# Mutating a minibinder against a Fido domain-containing protein

The target was a Fido domain-containing protein from Bacteroidota.

Target sequence: MRFLTKAEIIFLNKNNVQRFGGNFVPPSNLLNENPLDYLVEIVNSEYFGQKLYPEIYDIAAVYLFNIICNHVFTDGNKRAGLDSCLLFLNFNGYQLQDKITNEILTDFILSVASGHETLESVQGWLKLHIEVLNFNTQNKQE

Starting binder: MEEVVFSDESLKILNKLQDEYKKAGSEEEKKKILEKYKKEYGNISDDEKDIEALLRLALRMANFDQ

Modelled complex:
């Protein structure tokens, strides 16, 4: 299983702020390093010999929820949380289902950011809306 | 070891890819854009799996305005 590093998450936020505008406080745009340090530690953690987050959608949800809800960056937390979630899925052979439009995704991300989702509800949403990444799509007939 | 896939040089490639993708009018053009930038990115990194994952993210998010 391929996890995101602290540096990779910072890179995603940097890219988004450079493209779409927003405040970026050098060197990393972090309000406090502790929430991000905690996040990268817990996603692969075990408790009594069992993975704290055993499923792909469990881990993807932790990236999304913690970055958004703990306000990891000065700006761009919604995008950074979403990018980290989706990059983790892509690293591990998953993607959002094609039926998940930008409008559906926007509504969901705003619900997370406004405090209307729990970690458990985000995990359930991802479980229902991800699919195996089809590496043979380039060979796909219409 | 240097994280070449996730470097300041790679941001330029991602921005070019996302700008071209916004203008693409068909799935065929989008597919050609992905393959073009996989090749260009391959000049700065041999990590094909990480490159593909990052470029697929960049394409997915190119028209996402939130």
């Amino acid at each position: 299983m391929r996890f995101l590093t602290k540096a990779e998450i910072i890179f995603l936020n940097k890219n988004n702020v450079q493209r779409f505008g927003g405040n970026f406080v050098p060197p990393s745009n972090l309000l406090n390093e502790n929430p991000l340090d905690y996040l990268v530690e817990i996603v692969n953690s075990e408790y009594f010999g069992q993975k704290l987050y055993p499923e792909i959608y469990d881990i993807a949800a932790v990236y999304l929820f913690n970055i958004i809800c703990n306000h990891v960056f000065t700006d761009g937390n919604k995008r950074a949380g979403l990018d980290s979630c989706l990059l983790f899925l892509n690293f591990n052979g998953y993607q959002l289902q094609d039926k998940i439009t930008n409008e559906i995704l926007t509504d969901f991300i705003l619900s997370v950011a406004s405090g209307h989702e729990t970690l458990e509800s985000v995990q359930g949403w991802l479980k229902l809306h991800i699919e195996v990444l089809n590496f043979n799509t380039q060979n796909k007939q219409e | 070891m240097e994280e070449v896939v996730f470097s300041d040089e790679s941001l330029k490639i991602l921005n070019k890819l996302q700008d071209e993708y916004k203008k693409a009018g068909s799935e065929e053009e989008k597919k050609k854009i992905l393959e073009k930038y996989k090749k260009e990115y391959g000049n700065i990194s041999d990590d094909e799996k990480d490159i593909e994952a990052l470029l697929r993210l960049a394409l997915r998010m190119a028209n996402f305005d939130q």

All structures and binding effects described here were computed, not measured.

## Variant 1

With E3Y/F6Y/D19E/Q66S, computed binding went down sharply, and the starting binder remained the parent sequence. In a loop, binder F6 had nestled among target E8, F11, L87 and F91. Tyrosine kept only F11, perhaps because its hydroxyl suited that largely hydrophobic patch poorly. The binder also lost its salt bridge from position 19 to target R19 and its contact from position 66 to target T106, so the blame could not be placed on one mutation.

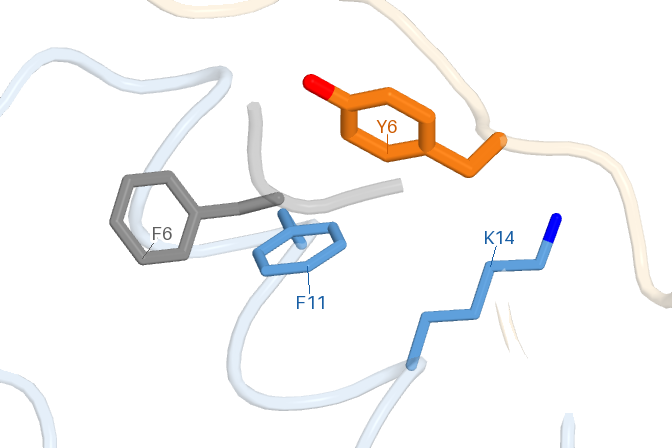
F6Y near target F11 and K14, with the old binder laid onto the new pose; the old side chain is gray, the new one orange and target residues blue. Here and below, any dashes link polar atoms that lie close in one sampled model; a bond that most other predictions lack is treated as absent in the text.

## Variant 2

D8E/K22A/R60N/N63D was predicted to be very harmful, and the model could not place the binder reliably. In the parent sequence, helix 3 residue R60 had hydrogen-bonded to target N102 and the backbone of I100. A much shorter asparagine might not have spanned that gap, although the mutations were not separated.

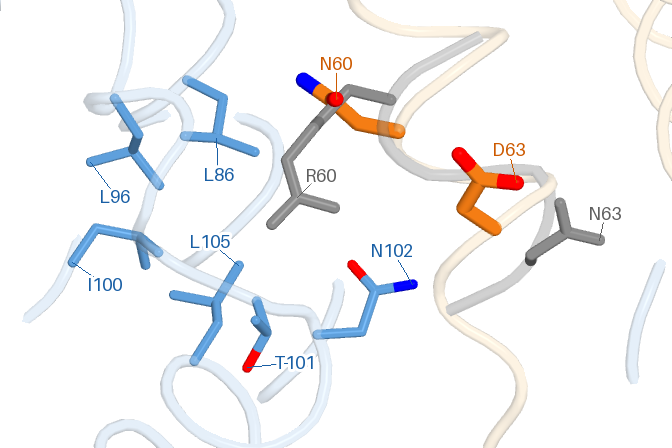
R60N and N63D with target L86, I100, T101, N102 and L105.

## Variant 3

L14Y/F64Y came out level in the prediction and was not kept. In helix 1, Y14 preserved the leucine's contact with target F11 and also reached target N15. In helix 3, Y64 lay against target L82, N102, L105 and T106 as phenylalanine had, and added a hydrogen bond to T106. Both sites apparently had room for tyrosine.

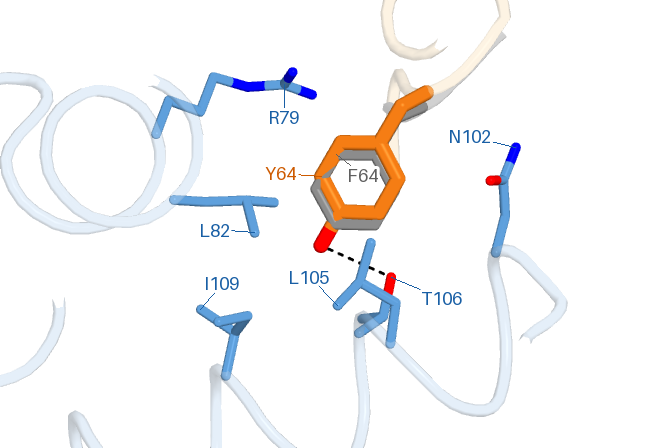
F64Y among target R79, L82, N102, L105 and T106.

## Variant 4

The predicted effect of F6L/S7N/L11V/L14E was negative. Binder L6 touched target E8, F11 and L12 but no longer L87 or F91. Binder V11 fell short of target K14, E14 gave up the contact with target F11, and binder D8 lost its salt bridge to K14. Together, the mutations probably thinned the hydrophobic cover around the target's F11 ring.

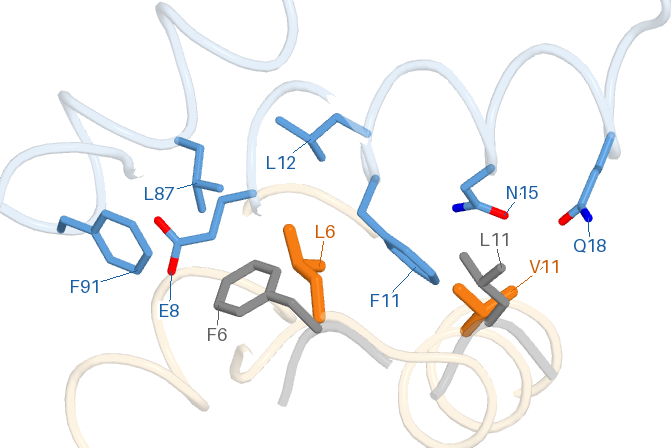
F6L and L11V with target E8, F11, L12, N15, L87 and F91.

## Variant 5

L54M/Q66R came out behind in the prediction. In helix 3, methionine kept the leucine's contact with target F11 and added L87, but binder F6 lost target F91. At the C-terminus, arginine left target T106 and only grazed F20 and R79. Either change could have been responsible.

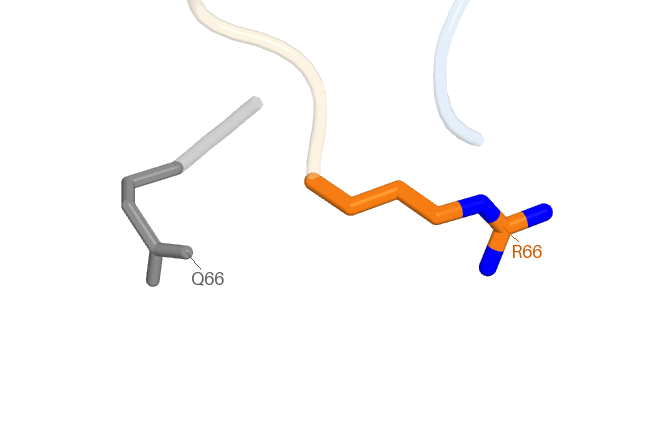
Q66R with the old binder laid onto the new pose and no target residue close enough to draw.

## Variant 6

For L54Q/F64L, computed binding dropped steeply, and no trustworthy complex emerged. Binder L54 had rested against target F11, and F64 against the patch around target L82 and L105. A polar amide at the first site or a smaller side chain at the second could have weakened the hydrophobic packing.

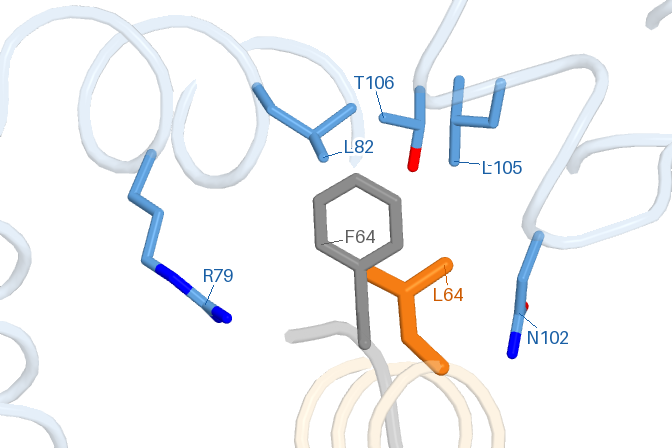
F64L with target R79, L82, N102, L105 and T106.

## Variant 7

L14Y/N15Q/E52D/F64Y was predicted to be helpful and became the parent sequence. The tyrosines repeated their contacts from variant 3. Binder N15 had lain against target R19, whereas the longer glutamine hydrogen-bonded to target Q18. Binder Q18 switched its hydrogen bond from target R19 to N15, and binder D19 lost its salt bridge.

Since the tyrosines alone had been neutral, the gain presumably required N15Q or E52D. Position 52 made no lasting contact with the target, which left the glutamine as the likelier contributor.

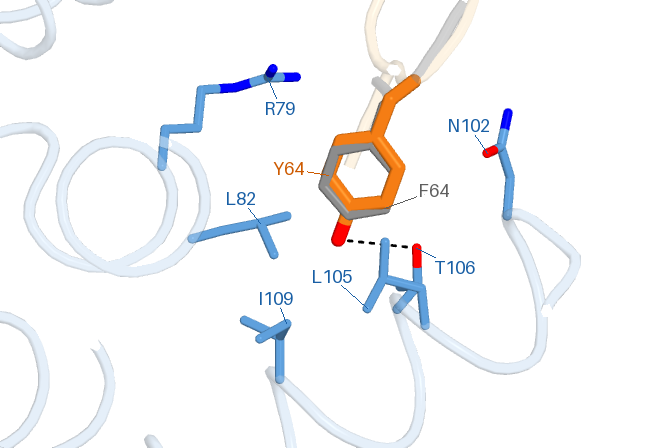
F64Y with target R79, L82, N102, L105, T106 and I109.

## Variant 8

R56P/Y64F had a strongly negative predicted effect. Binder P56 still touched target L133, as arginine had, and added F135, while F64 lost the hydrogen bond to T106. The binder shifted, and its D8 and L11 let go of target K14. Phenylalanine had served about as well as tyrosine in variant 3, so suspicion fell on the proline, which lacks a backbone NH and could have distorted helix 3.

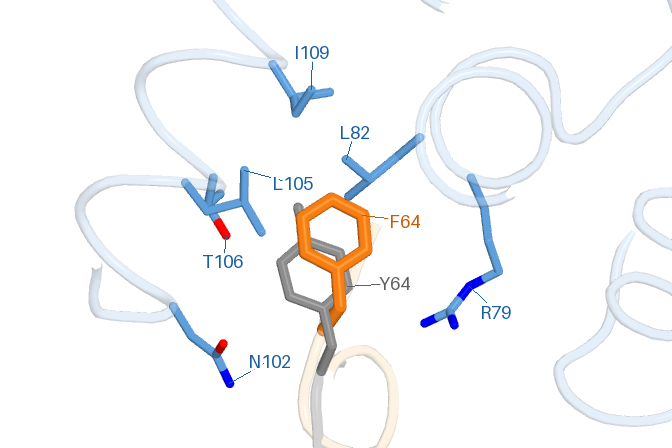
Y64F with target R79, L82, N102, L105, T106 and I109.

## Variant 9

With Q18L/G42R, computed binding went up, and both mutations were carried forward. Leucine gave up the hydrogen bond to target N15 but stayed against target R19, whose aliphatic stem can accommodate a nonpolar neighbor. Around it, binder D19 regained its salt bridge to R19, Q15 made a backbone hydrogen bond to it, and K22 no longer held a like charge nearby. R42 did not engage the target, though replacing glycine may have steadied helix 2.

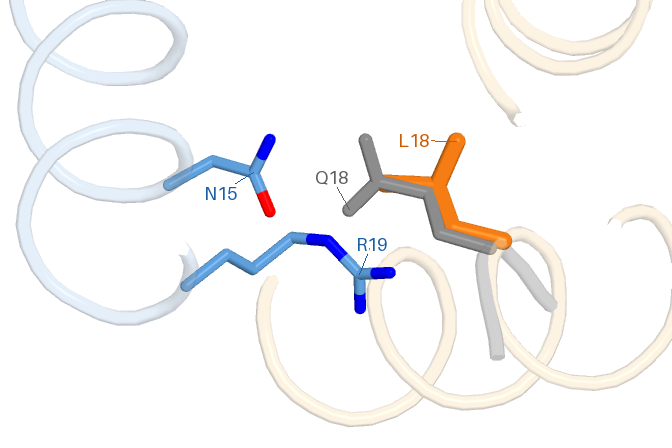
Q18L beside target N15 and R19.

## Variant 10

E3Q/L54D fell far behind in the prediction, which produced no dependable binding mode. Binder E3 had only brushed target T5 and A7, while L54 had sat against target F11. Putting a carboxylate at that hydrophobic site was the more plausible cause, echoing the polar replacement in variant 6.

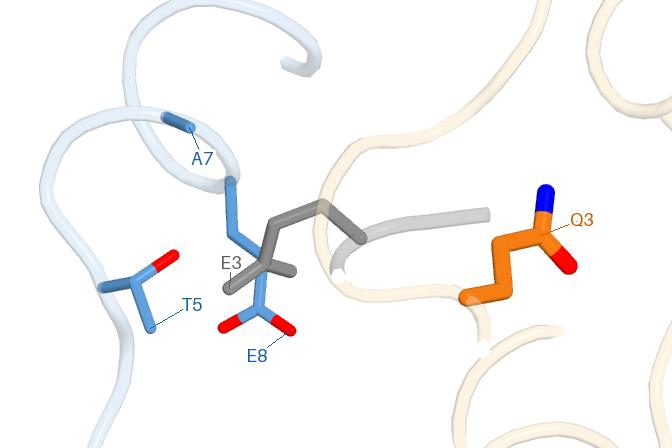
E3Q near target T5, A7 and E8.

## Variant 11

A53N/Q66S was predicted to be harmful. In helix 3, asparagine stayed against target N90 and F91 but lost the backbone hydrogen bond that alanine had made to N90. Binder R60 also lost its bond to the target I100 backbone, and S66 dropped the T106 contact. The close approach at position 53 may have needed a small residue, although the serine could also have contributed.

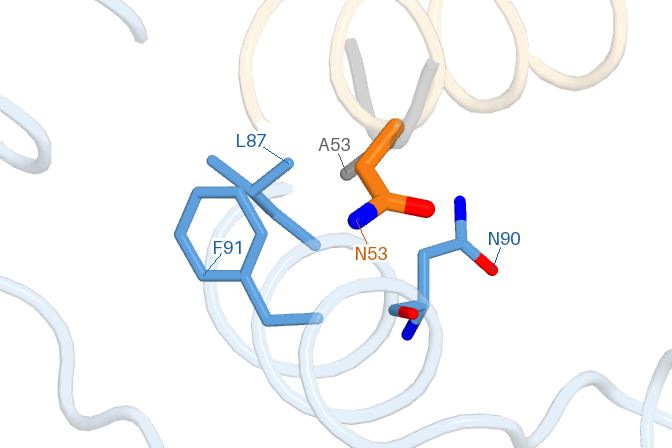
A53N against target L87, N90 and F91.

## Variant 12

On its own, Q15H sent computed binding down. Glutamine had hydrogen-bonded to target Q18 and R19. Histidine still touched both but bonded to target N15 instead. Farther off, binder R60 lost its bond to target I100, and Y64 its packing against T106. The rigid ring seemed a poorer fit for this polar surface than a flexible amide.

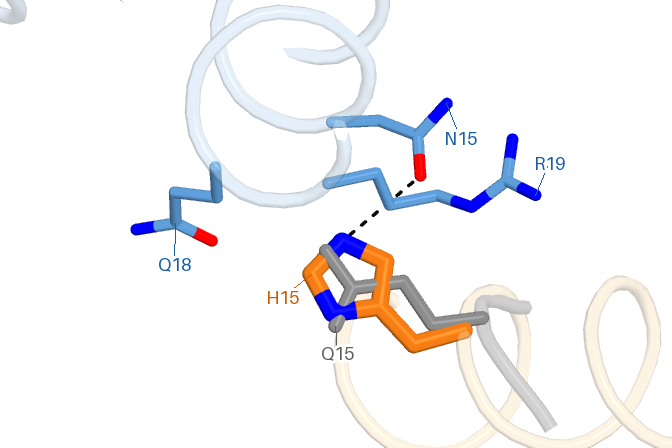
Q15H with target N15, Q18 and R19.

## Variant 13

E3R/Y64L was predicted to be harmless but brought no gain, so the parent sequence stood. Binder R3 placed a like charge near target R2. L64 kept only target N102 of the tyrosine's partners, while binder D65 picked up target F20. The contacts did not explain this tolerance. It did suggest that a ring at 64 was dispensable, and that L54Q had been the main problem in variant 6.

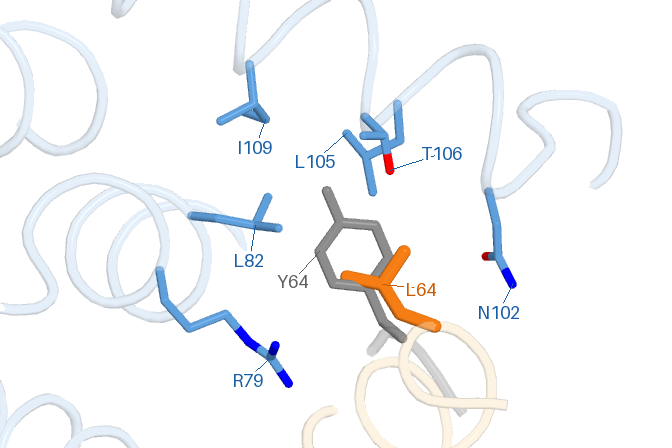
Y64L with target R79, L82, N102, L105, T106 and I109.

## Variant 14

Under S10I/Q66R, computed binding fell a long way. In helix 1, isoleucine packed against target F11, which serine had only skimmed, while R66 lost the glutamine's contact with target T106. These modest changes did not account for so large a drop, though Q66R had also been part of the loss in variant 5.

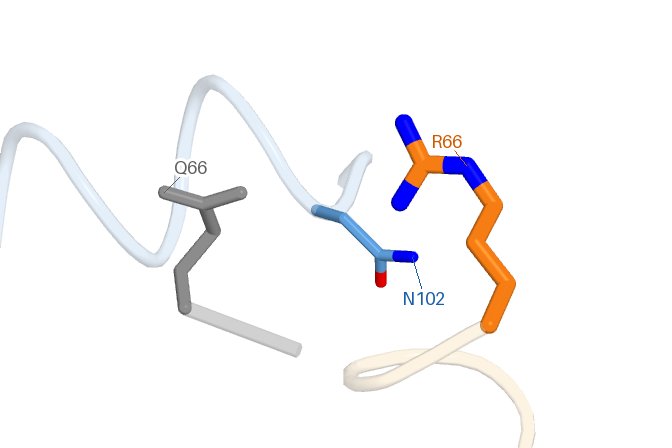
Q66R near target N102, with the old binder laid onto the new pose.

## Variant 15

L11F/E28N came out behind in the prediction. The new phenylalanine kept the leucine's contacts with target F11, K14 and N15 and extended to target Q18. However, binder Q15 lost its hydrogen bonds to target Q18 and R19, and L54 lost target F11. As position 28 lay away from the interface, crowding by the ring was the simplest interpretation.

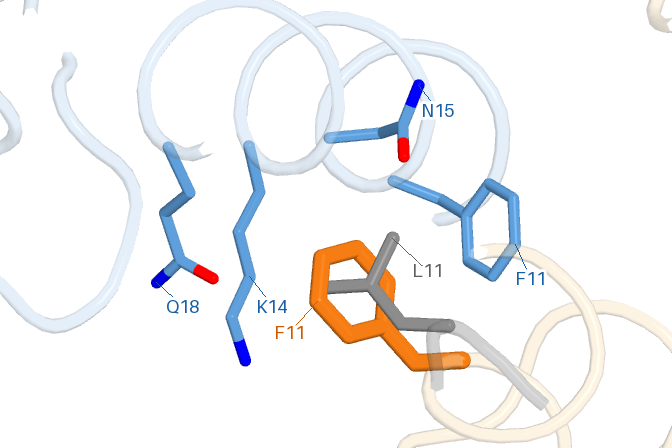
L11F against target F11, K14, N15 and Q18.

## Variant 16

The predicted effect of E3A/S7M/L18D/R56N was large and negative. Binder D18 formed a salt bridge with target R19, and N56 traded target F135 for a hydrogen bond to N90. Meanwhile, M7 moved onto target E8 and F11, and neighboring F6 lost both, along with L87. The new polar bonds apparently could not make up for a displaced F6, though no mutation was isolated.

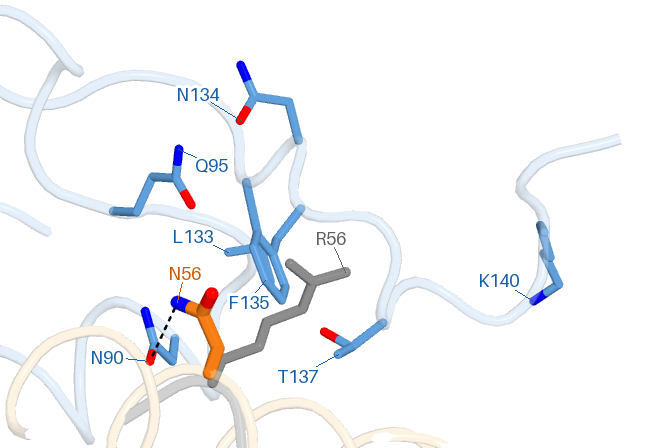
R56N with target N90, Q95, L133, N134 and F135.

## Variant 17

V5L came out ahead in the prediction and joined the parent sequence. Like valine, this loop leucine only grazed target F11. Elsewhere, binder L54 lost its contact with F11 and L57 lost target D83. The contacts offered no explanation for the gain, which may have come from how the loop sat next to binder F6.

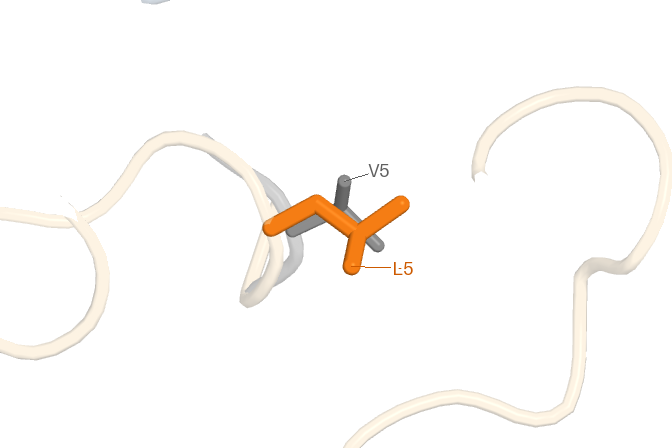
V5L, with no target residue close enough to draw.

## Variant 18

D8E left computed binding essentially unchanged and was not adopted. At the start of helix 1, glutamate made the same salt bridge to target K14 as aspartate. The charge seemed to matter more than side-chain length, making D8E an unlikely cause of the collapse in variant 2.

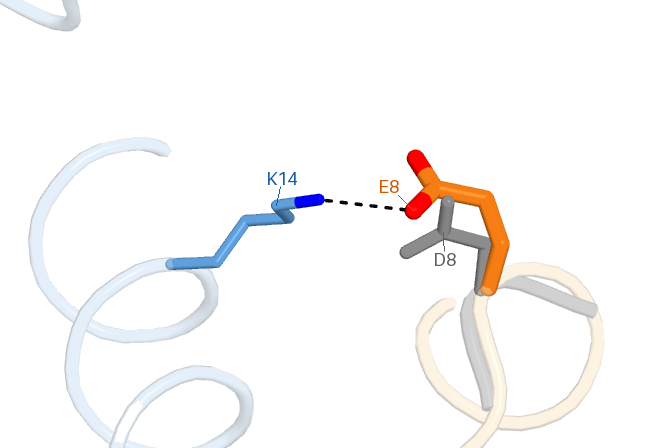
D8E beside target K14.

## What the predictions favored

The best design was variant 17, carrying V5L/L14Y/N15Q/Q18L/G42R/E52D/F64Y. Its computed binding was far above that of the starting binder, and its interface was modelled with confidence.

Final binder: MEEVLFSDESLKIYQKLLDEYKKAGSEEEKKKILEKYKKEYRNISDDEKDIDALLRLALRMANYDQ

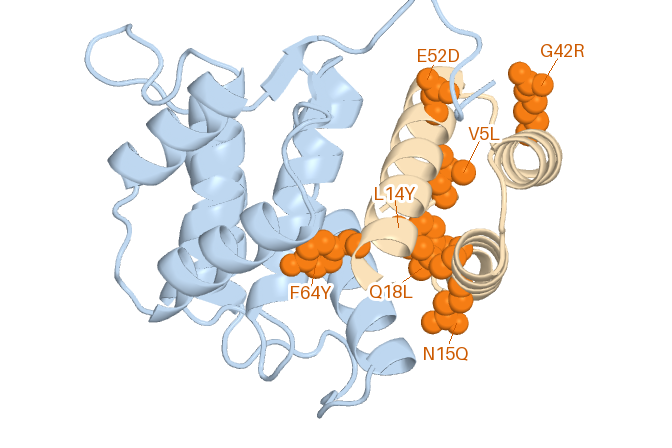
The final complex, with the target pale blue, the binder pale orange and side chains that differ from the start as orange spheres.

The predictions favored hydrophobic cover around target F11: phenylalanine at binder position 6, which also reached target L87 and F91, leucine at 11, and tyrosine or leucine at 14. Leucine beat valine at 5. Along the polar stretch from target K14 to R19, they favored an acid at binder position 8, glutamine at 15, leucine at 18 and aspartate at 19.

In helix 3, the favored arrangement set a small A53 against target N90 and F91, and nonpolar L57 and M61 over target L82, L86 and L87. Binder R60 and N63 hydrogen-bonded to target N102, while D50 and D65 paired with target R2 and R79. Position 64 lay by target L105 and T106 and tolerated tyrosine, phenylalanine and, in one pairing, leucine.

The predictions argued against histidine at binder position 15. Less directly, since these came with other mutations, they disfavored polar residues at 54, proline at 56, a bulky ring at 11, and replacing F6 or Q66. Added contacts alone were a poor guide, as several variants that gained them while disturbing existing ones lost predicted binding.